The target is a bacterial PatA-like N-terminal domain-containing protein, though the sequence here may be just one domain of it. Its binding site is mostly helical, with a short stretch of strand alongside, and the binder is a 77-residue minibinder.

Target sequence: MGEVLNLGRVQFGDVVARALKERWTGVLTIESPEHTFTEYVEFKGGSIAGFSSAERKMLLGEILTAGGHISHDDLNNAIRQQKEKGGRIGDILVEMGLITRQRLEEVLALHQMSVLAQCLSAKDSELVFEPDVTLDSKH

Starting binder: MNAKDYEKVLEEFLKREGVPPKIAKKVLKDFRKMVEILDMTDEELEEAFDYKDEKKMGVKDLPNFFAYMIFVKVTNQ

Structure prediction before any mutation:
Amino acid sequence: MGEVLNLGRVQFGDVVARALKERWTGVLTIESPEHTFTEYVEFKGGSIAGFSSAERKMLLGEILTAGGHISHDDLNNAIRQQKEKGGRIGDILVEMGLITRQRLEEVLALHQMSVLAQCLSAKDSELVFEPDVTLDSKH
Amino acid sequence: MNAKDYEKVLEEFLKREGVPPKIAKKVLKDFRKMVEILDMTDEELEEAFDYKDEKKMGVKDLPNFFAYMIFVKVTNQ
Repeated sequence: MGEVLNLGRVQFGDVVARALKERWTGVLTIESPEHTFTEYVEFKGGSIAGFSSAERKMLLGEILTAGGHISHDDLNNAIRQQKEKGGRIGDILVEMGLITRQRLEEVLALHQMSVLAQCLSAKDSELVFEPDVTLDSKH
Repeated sequence: MNAKDYEKVLEEFLKREGVPPKIAKKVLKDFRKMVEILDMTDEELEEAFDYKDEKKMGVKDLPNFFAYMIFVKVTNQ
């Protein structure tokens, strides 16, 4: 079990640079000073592997439909298939031919860049790093 | 090369990779915002783009490219 690092109110950029230099593996939590949102960034070996938001638990399907990449009907069909056969909704959407693997990764990357820009813009956020956990373990 | 030149480089990369125009526009907006917030110099942008080329970063790696831009600025201070 790794030790949680309470970084306090430090510059987000300094923490990102440290994570890259020291090759962090784990989850960085960024909490806004007004407690209006919390963002999570997963690192694997100093690289960003994913993100999540506690206030907006936006499912992959919602990101794709809101962006116009698939229809609501397409999503509903994929959800029904998921309930019948299991599996990850993104994999099912790709298997159904509704979106390519490449496009799925691009859409997720776009969303992650927006999260980074938001976190960089926020001042006086409180940062905590929890080593050796993943975003799945934080669900 | 200045920030606008590097934005054009990124735009051409996105077009070459087949990124839809609406998505590419959002990526370029985020890039401009990052450059402005970080107050990156032309030299710092050159370093970041050289790294991107050296690592042969594709579209899925763009969040890590942005993280490297942050790294360049912070370590240059």

The site spans target helix residues from Phe12 to Lys21 and from Glu105 to Ser121, plus Ser47 and Ile48 in the strand. The binder faces it mainly with its second and fourth helices. All structures and binding outcomes here are computed predictions, not measurements. Each variant makes replacements in the template, the best binder so far, and is compared with it.

Is L38E a good idea or a bad idea for binding?

Result: A bad idea; predicted binding drops sharply. Leu38, in the binder's second helix, rests against target Leu120, while glutamate only grazes it. Binder Lys60 also loses target Glu105. A charged carboxylate is probably a poor partner for this nonpolar spot.

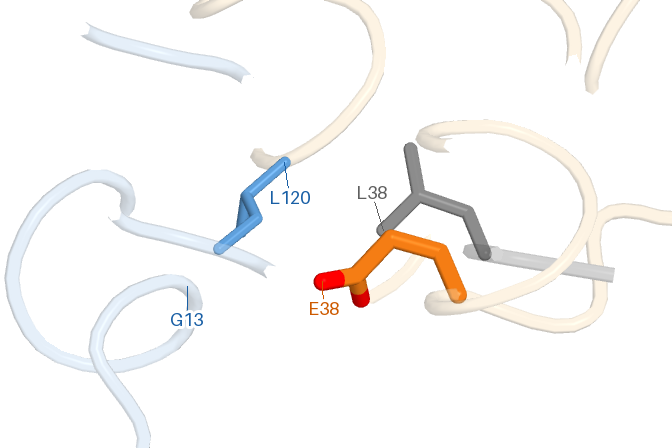
L38E near target Gly13 and Leu120, with the old side chain gray, the new one orange and target residues blue. In every panel, a dashed line is a polar contact in that particular model; a bond that most other predictions lack is treated as absent in the text.

What happens to binding when the binder carries K60E and L62G?

Result: Predicted binding deteriorates badly. In the fourth helix, Lys60 lies against target Glu105 and Leu62 against target Met113. The variant cannot be placed reliably, so its contacts are unknown. Glutamate might repel Glu105, and glycine removes a hydrophobic side chain and tends to loosen helices; either could be responsible.

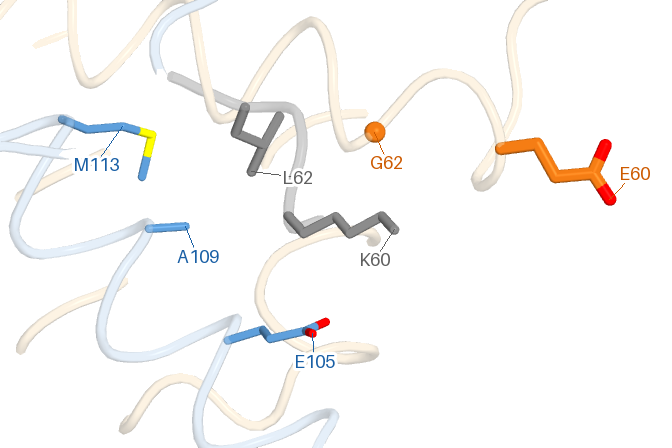
K60E and L62G laid onto the earlier pose, beside target Glu105, Ala109 and Met113.

Is the K60F and N64M variant better, worse or the same as the template?

Result: Much worse, by prediction. Phe60 trades target Glu105 for Glu106 and Ala109. Further along the fourth helix, Asn64 touches target Ser47 and Ile48 and hydrogen bonds to the Ile48 backbone. Methionine cannot reproduce that amide bond and only brushes Ile48. This loss is a plausible cause, though Phe60 may share the blame.

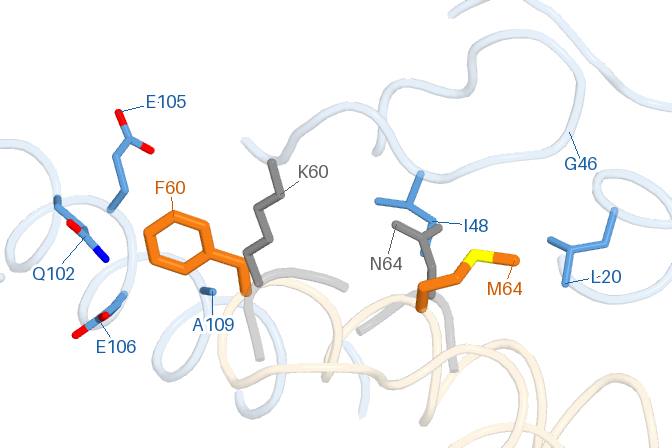
K60F and N64M, with target residues including Ile48, Glu105, Glu106 and Ala109.

T75N: good idea or bad idea?

Result: A good idea, as predicted affinity rises. Neither threonine nor asparagine at this fourth-helix position keeps steady contact with the target, and binder Lys60 loses target Glu105. The contacts don't explain the gain. This variant becomes the template.

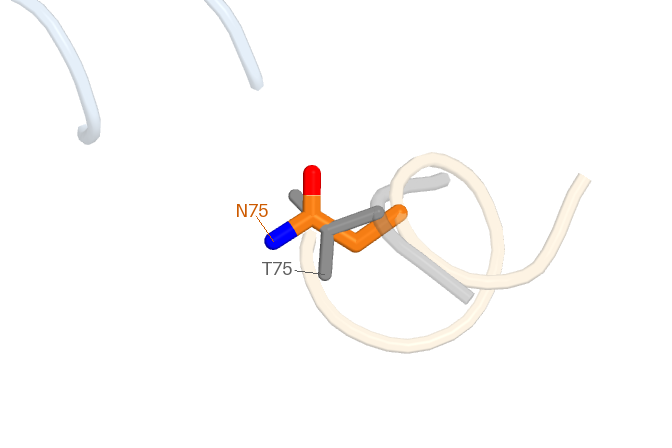
T75N, with no target residue close enough to be drawn.

How does binding respond to E36K with V74K?

Result: Binding is predicted to improve. Position 36, in the second helix, has no steady target contact either way. In the fourth helix, Val74 touches only target Ala17. The longer lysine keeps that contact, reaches target Gly13, hydrogen bonds to Gln11 and forms a salt bridge with Asp14. That charge pairing is an attractive explanation, although neither replacement is tested alone. Both join the template.

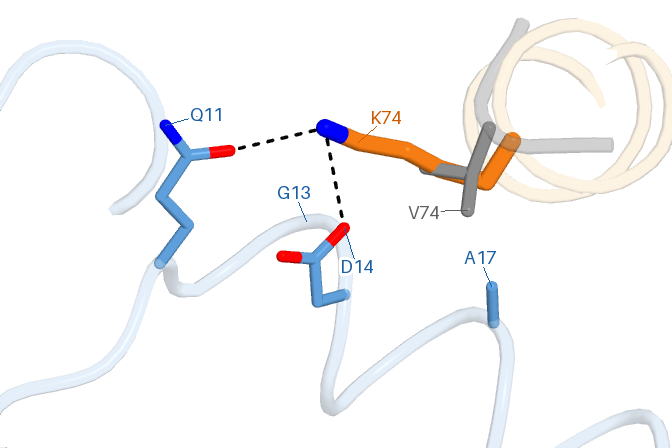
V74K with target Gln11, Gly13, Asp14 and Ala17.

Does V27R leave the binder better, worse or the same?

Result: Far worse in the prediction. Val27, in the second helix, sits against target Leu110 and Met113. Here arginine gives up Met113, touches Ser114 and hydrogen bonds to the Leu110 backbone. Binder Val19 and Ile23 lose target Leu110, while binder Phe13 and Leu14 move onto it. The trouble may lie in this rearrangement more than in arginine itself.

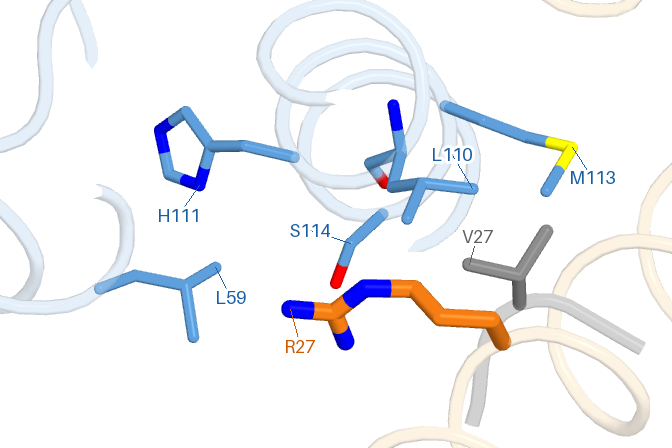
V27R, with the old binder laid onto the new pose, near target Leu110, Met113 and Ser114.

Are D53E and F71Y a good idea or a bad one?

Result: Neither, really; predicted binding holds steady. Position 53, in the third helix, stays off the target. In the fourth helix, Tyr71 covers target Ala17, Leu20 and Lys21 just as phenylalanine does, so the extra hydroxyl appears to be accommodated without benefit. The template is unchanged.

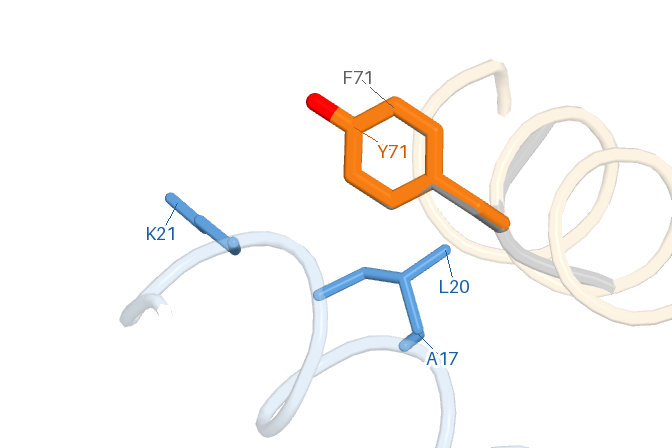
F71Y with target Ala17, Leu20 and Lys21.

What does A67Y do to binding?

Result: Modelled binding weakens greatly. Ala67, in the fourth helix, fits against target Leu20. Tyrosine instead reaches target Val16 and Ile48 and hydrogen bonds to the Gly46 backbone. Meanwhile, binder Leu38 loses target Leu120 and binder Phe71 loses target Ala17. The large ring probably disturbs a close fit, costing more than its new contacts return.

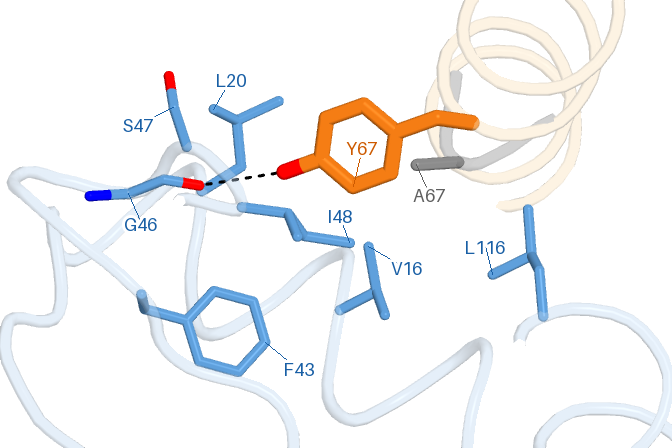
A67Y among target residues including Val16, Leu20, Gly46 and Ile48.

Is the binder better, worse or the same with A67E and F71V?

Result: It is predicted to be much worse. Glu67 leaves target Leu20 for Val16, Ser47 and Ile48, hydrogen bonding to the Ile48 backbone, while binder Asn64 stops resting against Ile48. Val71 keeps target Leu20 but loses Ala17 and Lys21. Crowding at 67 and reduced coverage at 71 could both contribute.

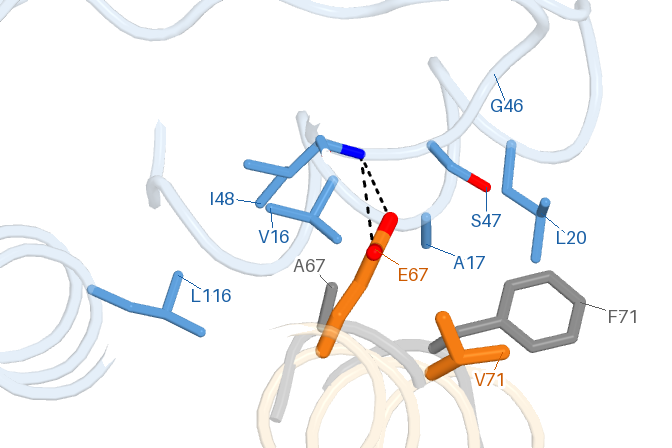
A67E and F71V, with target residues including Val16, Ala17, Leu20 and Ile48.

V27R together with K52L: good idea or bad idea?

Result: A good idea; computed affinity goes up. This time Arg27 lies against both target Leu110 and Met113, as valine does, presumably using its hydrocarbon stem. The gain comes despite lost hydrogen bonds from binder Asp30 to target Ser114 and from binder Lys74 to target Gln11.

Since V27R alone fares badly on the same template, K52L makes the difference between those variants. Yet position 52, in the third helix, has no steady target contact before or after, so its effect is presumably indirect. Both replacements are carried forward.

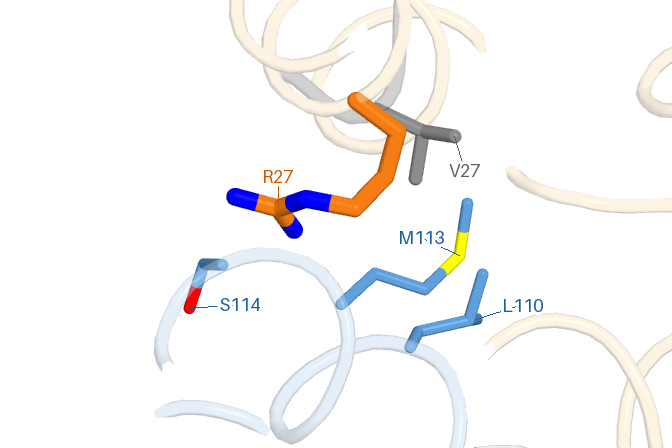
V27R beside target Leu110, Met113 and Ser114.

What happens to binding with F71L?

Result: Predicted binding stays about level. Leucine keeps phenylalanine's contacts with target Ala17 and Leu20 but lets go of Lys21, which now hydrogen bonds to binder Asn75. A sizeable nonpolar side chain seems sufficient here, even without a ring. The template keeps Phe71.

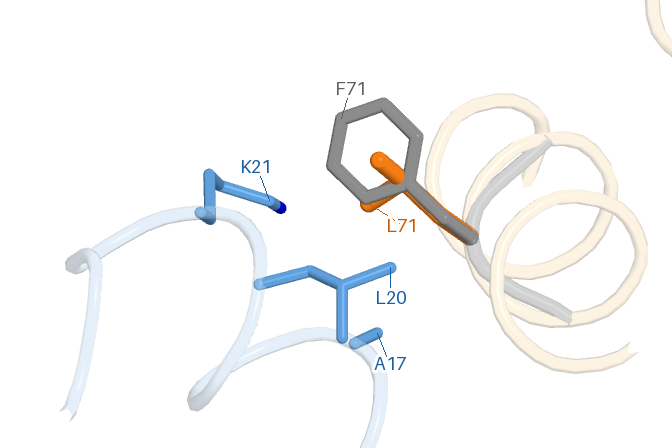
F71L with target Ala17, Leu20 and Lys21.

Is F66A better, worse or the same as the template?

Result: About the same, by prediction. Phe66, in the fourth helix, leans on target Met113 and Leu116, which alanine scarcely reaches. Binder Pro63 also loses Met113. The ring looks important but apparently contributes little, perhaps because other binder residues still cover Met113. The replacement is not kept.

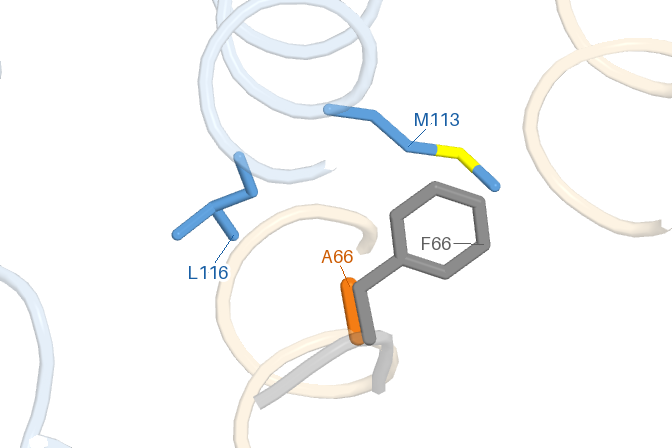
F66A with target Met113 and Leu116.

Is pairing K60M with F66M a good idea or a bad one?

Result: Neither; computed binding hardly moves. In this template Lys60 only skims target Glu105 and Ala109, while methionine settles against Glu105 and Glu106. Met66 keeps target Met113 but not Leu116, and binder Lys74 regains its hydrogen bond to target Gln11. The positive charge at 60 seems dispensable, and the template stands.

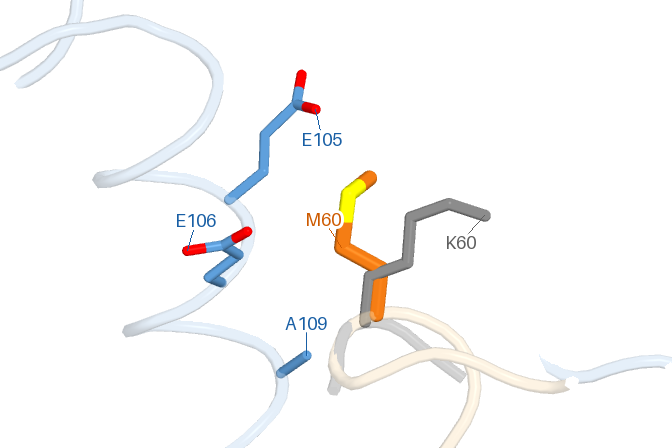
K60M near target Glu105, Glu106 and Ala109.

How does binding change when the binder carries F66L?

Result: It is expected to stay level. Leucine preserves phenylalanine's contacts with target Met113 and Leu116, though binder Pro63 again loses Met113. Position 66 appears comfortable with nonpolar side chains of quite different sizes. Phe66 remains in the template.

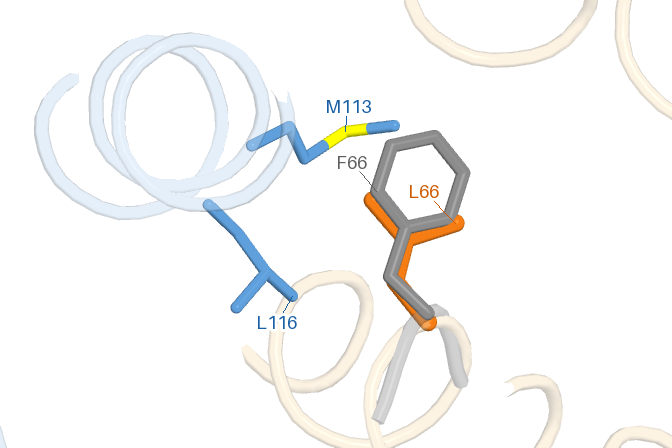
F66L with target Met113 and Leu116.

Do R27H and N64V make the binder better, worse or the same?

Result: Far worse, as modelled. His27 retains arginine's contacts with target Leu110 and Met113, adding Ala109 and a hydrogen bond to the Glu106 backbone, but binder Ile23 loses Leu110. Val64 loses all steady contact, including asparagine's hydrogen bond to target Ile48. As with N64M, suspicion falls on that missing bond, without a single replacement to confirm it.

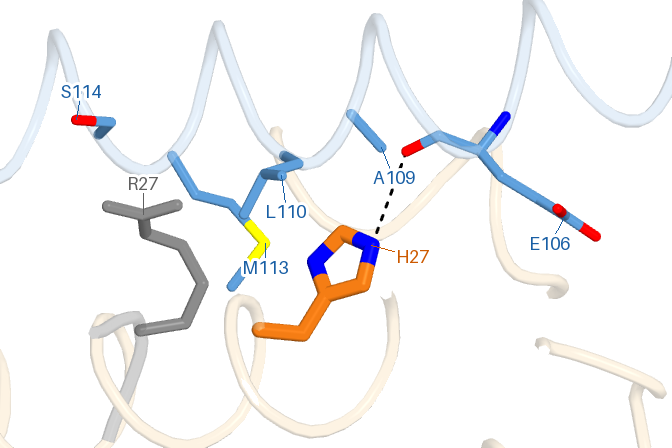
R27H with target Glu106, Ala109, Leu110, Met113 and Ser114.

A67R with I70N: good idea or bad idea?

Result: A bad idea; predicted affinity falls steeply. Arg67 keeps target Leu20 and extends to Val16 and Ile48, while binder Asn64 loses its packing against the target strand. Nearby in the fourth helix, Ile70 covers target Gly13 and Val16; asparagine hydrogen bonds to the Gly13 backbone but abandons Val16. Bulk at 67 and lost hydrophobic contact at 70 are both plausible causes.

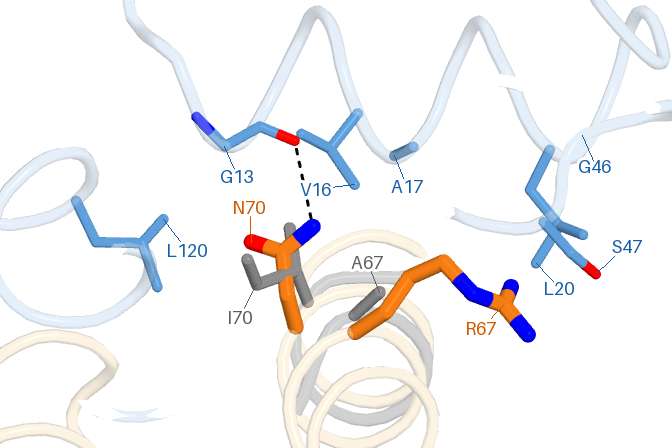
A67R and I70N, with target residues including Gly13, Val16, Leu20 and Ser47.

What becomes of binding with V19A and L38I?

Result: Predicted binding deteriorates sharply. Val19, in a binder loop, touches target Leu110, whereas alanine only brushes target Gly67. Ile38 loses leucine's contact with target Leu120. Binder Ile23, Arg27 and Ile37 also shed contacts, and a new salt bridge from binder Glu17 to target Arg103 does not rescue the variant. Isoleucine is as hydrophobic as leucine, so shape may matter at 38, though V19A could also drive the loss.

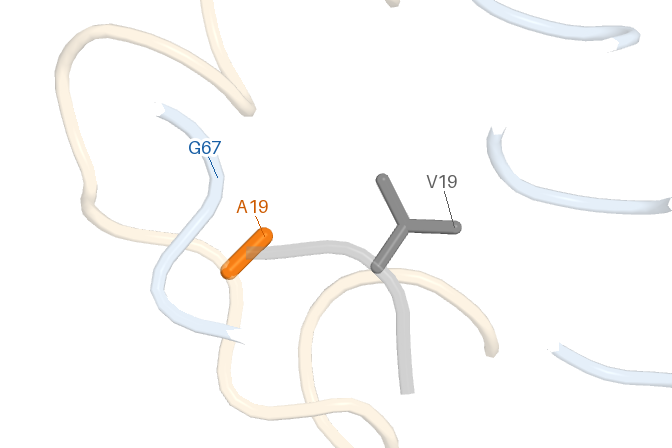
V19A near target Gly67, with the old binder laid onto the new pose.

Is the I37S and L62E variant better, worse or the same?

Result: Much worse, according to the prediction. Ile37, in the second helix, meets target Leu120 and Ser121, while serine only just reaches Leu120. Glu62 still touches target Met113 but brings a charge to a hydrophobic partner. Binder Val19 and Ile23 lose target Leu110, and binder Leu38 loses Leu120. Both replacements make nonpolar contact points polar, and either may unsettle the interface.

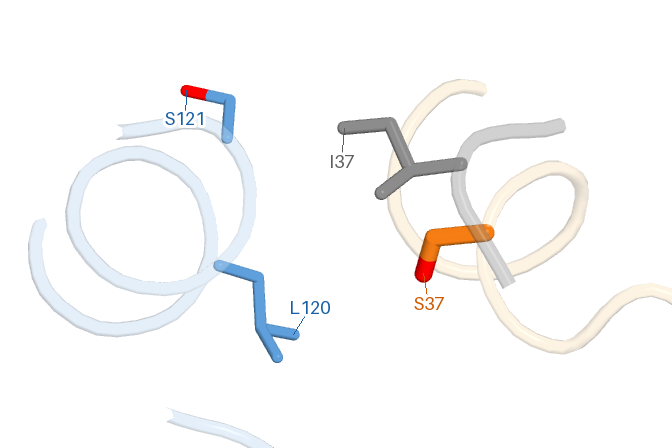
I37S with target Leu120 and Ser121.

The best design overall carries V27R, E36K, K52L, V74K and T75N. It is predicted to bind far better than the starting binder, with a confidently modelled interface.

Final binder: MNAKDYEKVLEEFLKREGVPPKIAKKRLKDFRKMVKILDMTDEELEEAFDYLDEKKMGVKDLPNFFAYMIFVKKNNQ

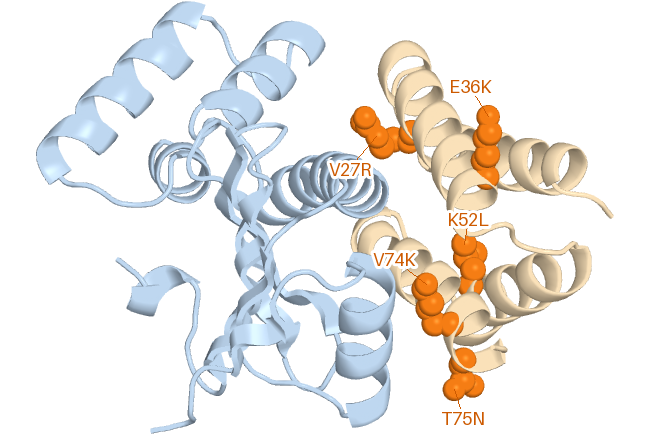
The final complex, with the target pale blue, the binder pale orange and side chains that differ from the start as orange spheres.

For this target, the predictions favor broad nonpolar coverage. Binder Val19, Ile23, Arg27 and Leu62 cover target Leu110 and Met113, while binder Met34, Ile37 and Leu38 gather at target Leu120. Arginine at 27 is favored only alongside Leu52. On the fourth helix, the predictions favor small Ala67 against target Leu20, hydrophobic Ile70 against target Val16, and phenylalanine, tyrosine or leucine at 71. The polar contacts to preserve are binder Asn64 with the target Ile48 backbone and binder Lys74 with target Asp14, though neither is tested in isolation.

Position 66 tolerates varied nonpolar residues, 60 accepts methionine, and Asn75 is favored despite making no steady contact in the final design. The clearest things to avoid are bulk at 67 and negative charge at 38. Paired replacements also caution against polar residues at 37, 62 and 70, glycine at 62, and nonpolar ones at 64. A new hydrogen bond seems a poor trade when it disturbs the surrounding packing.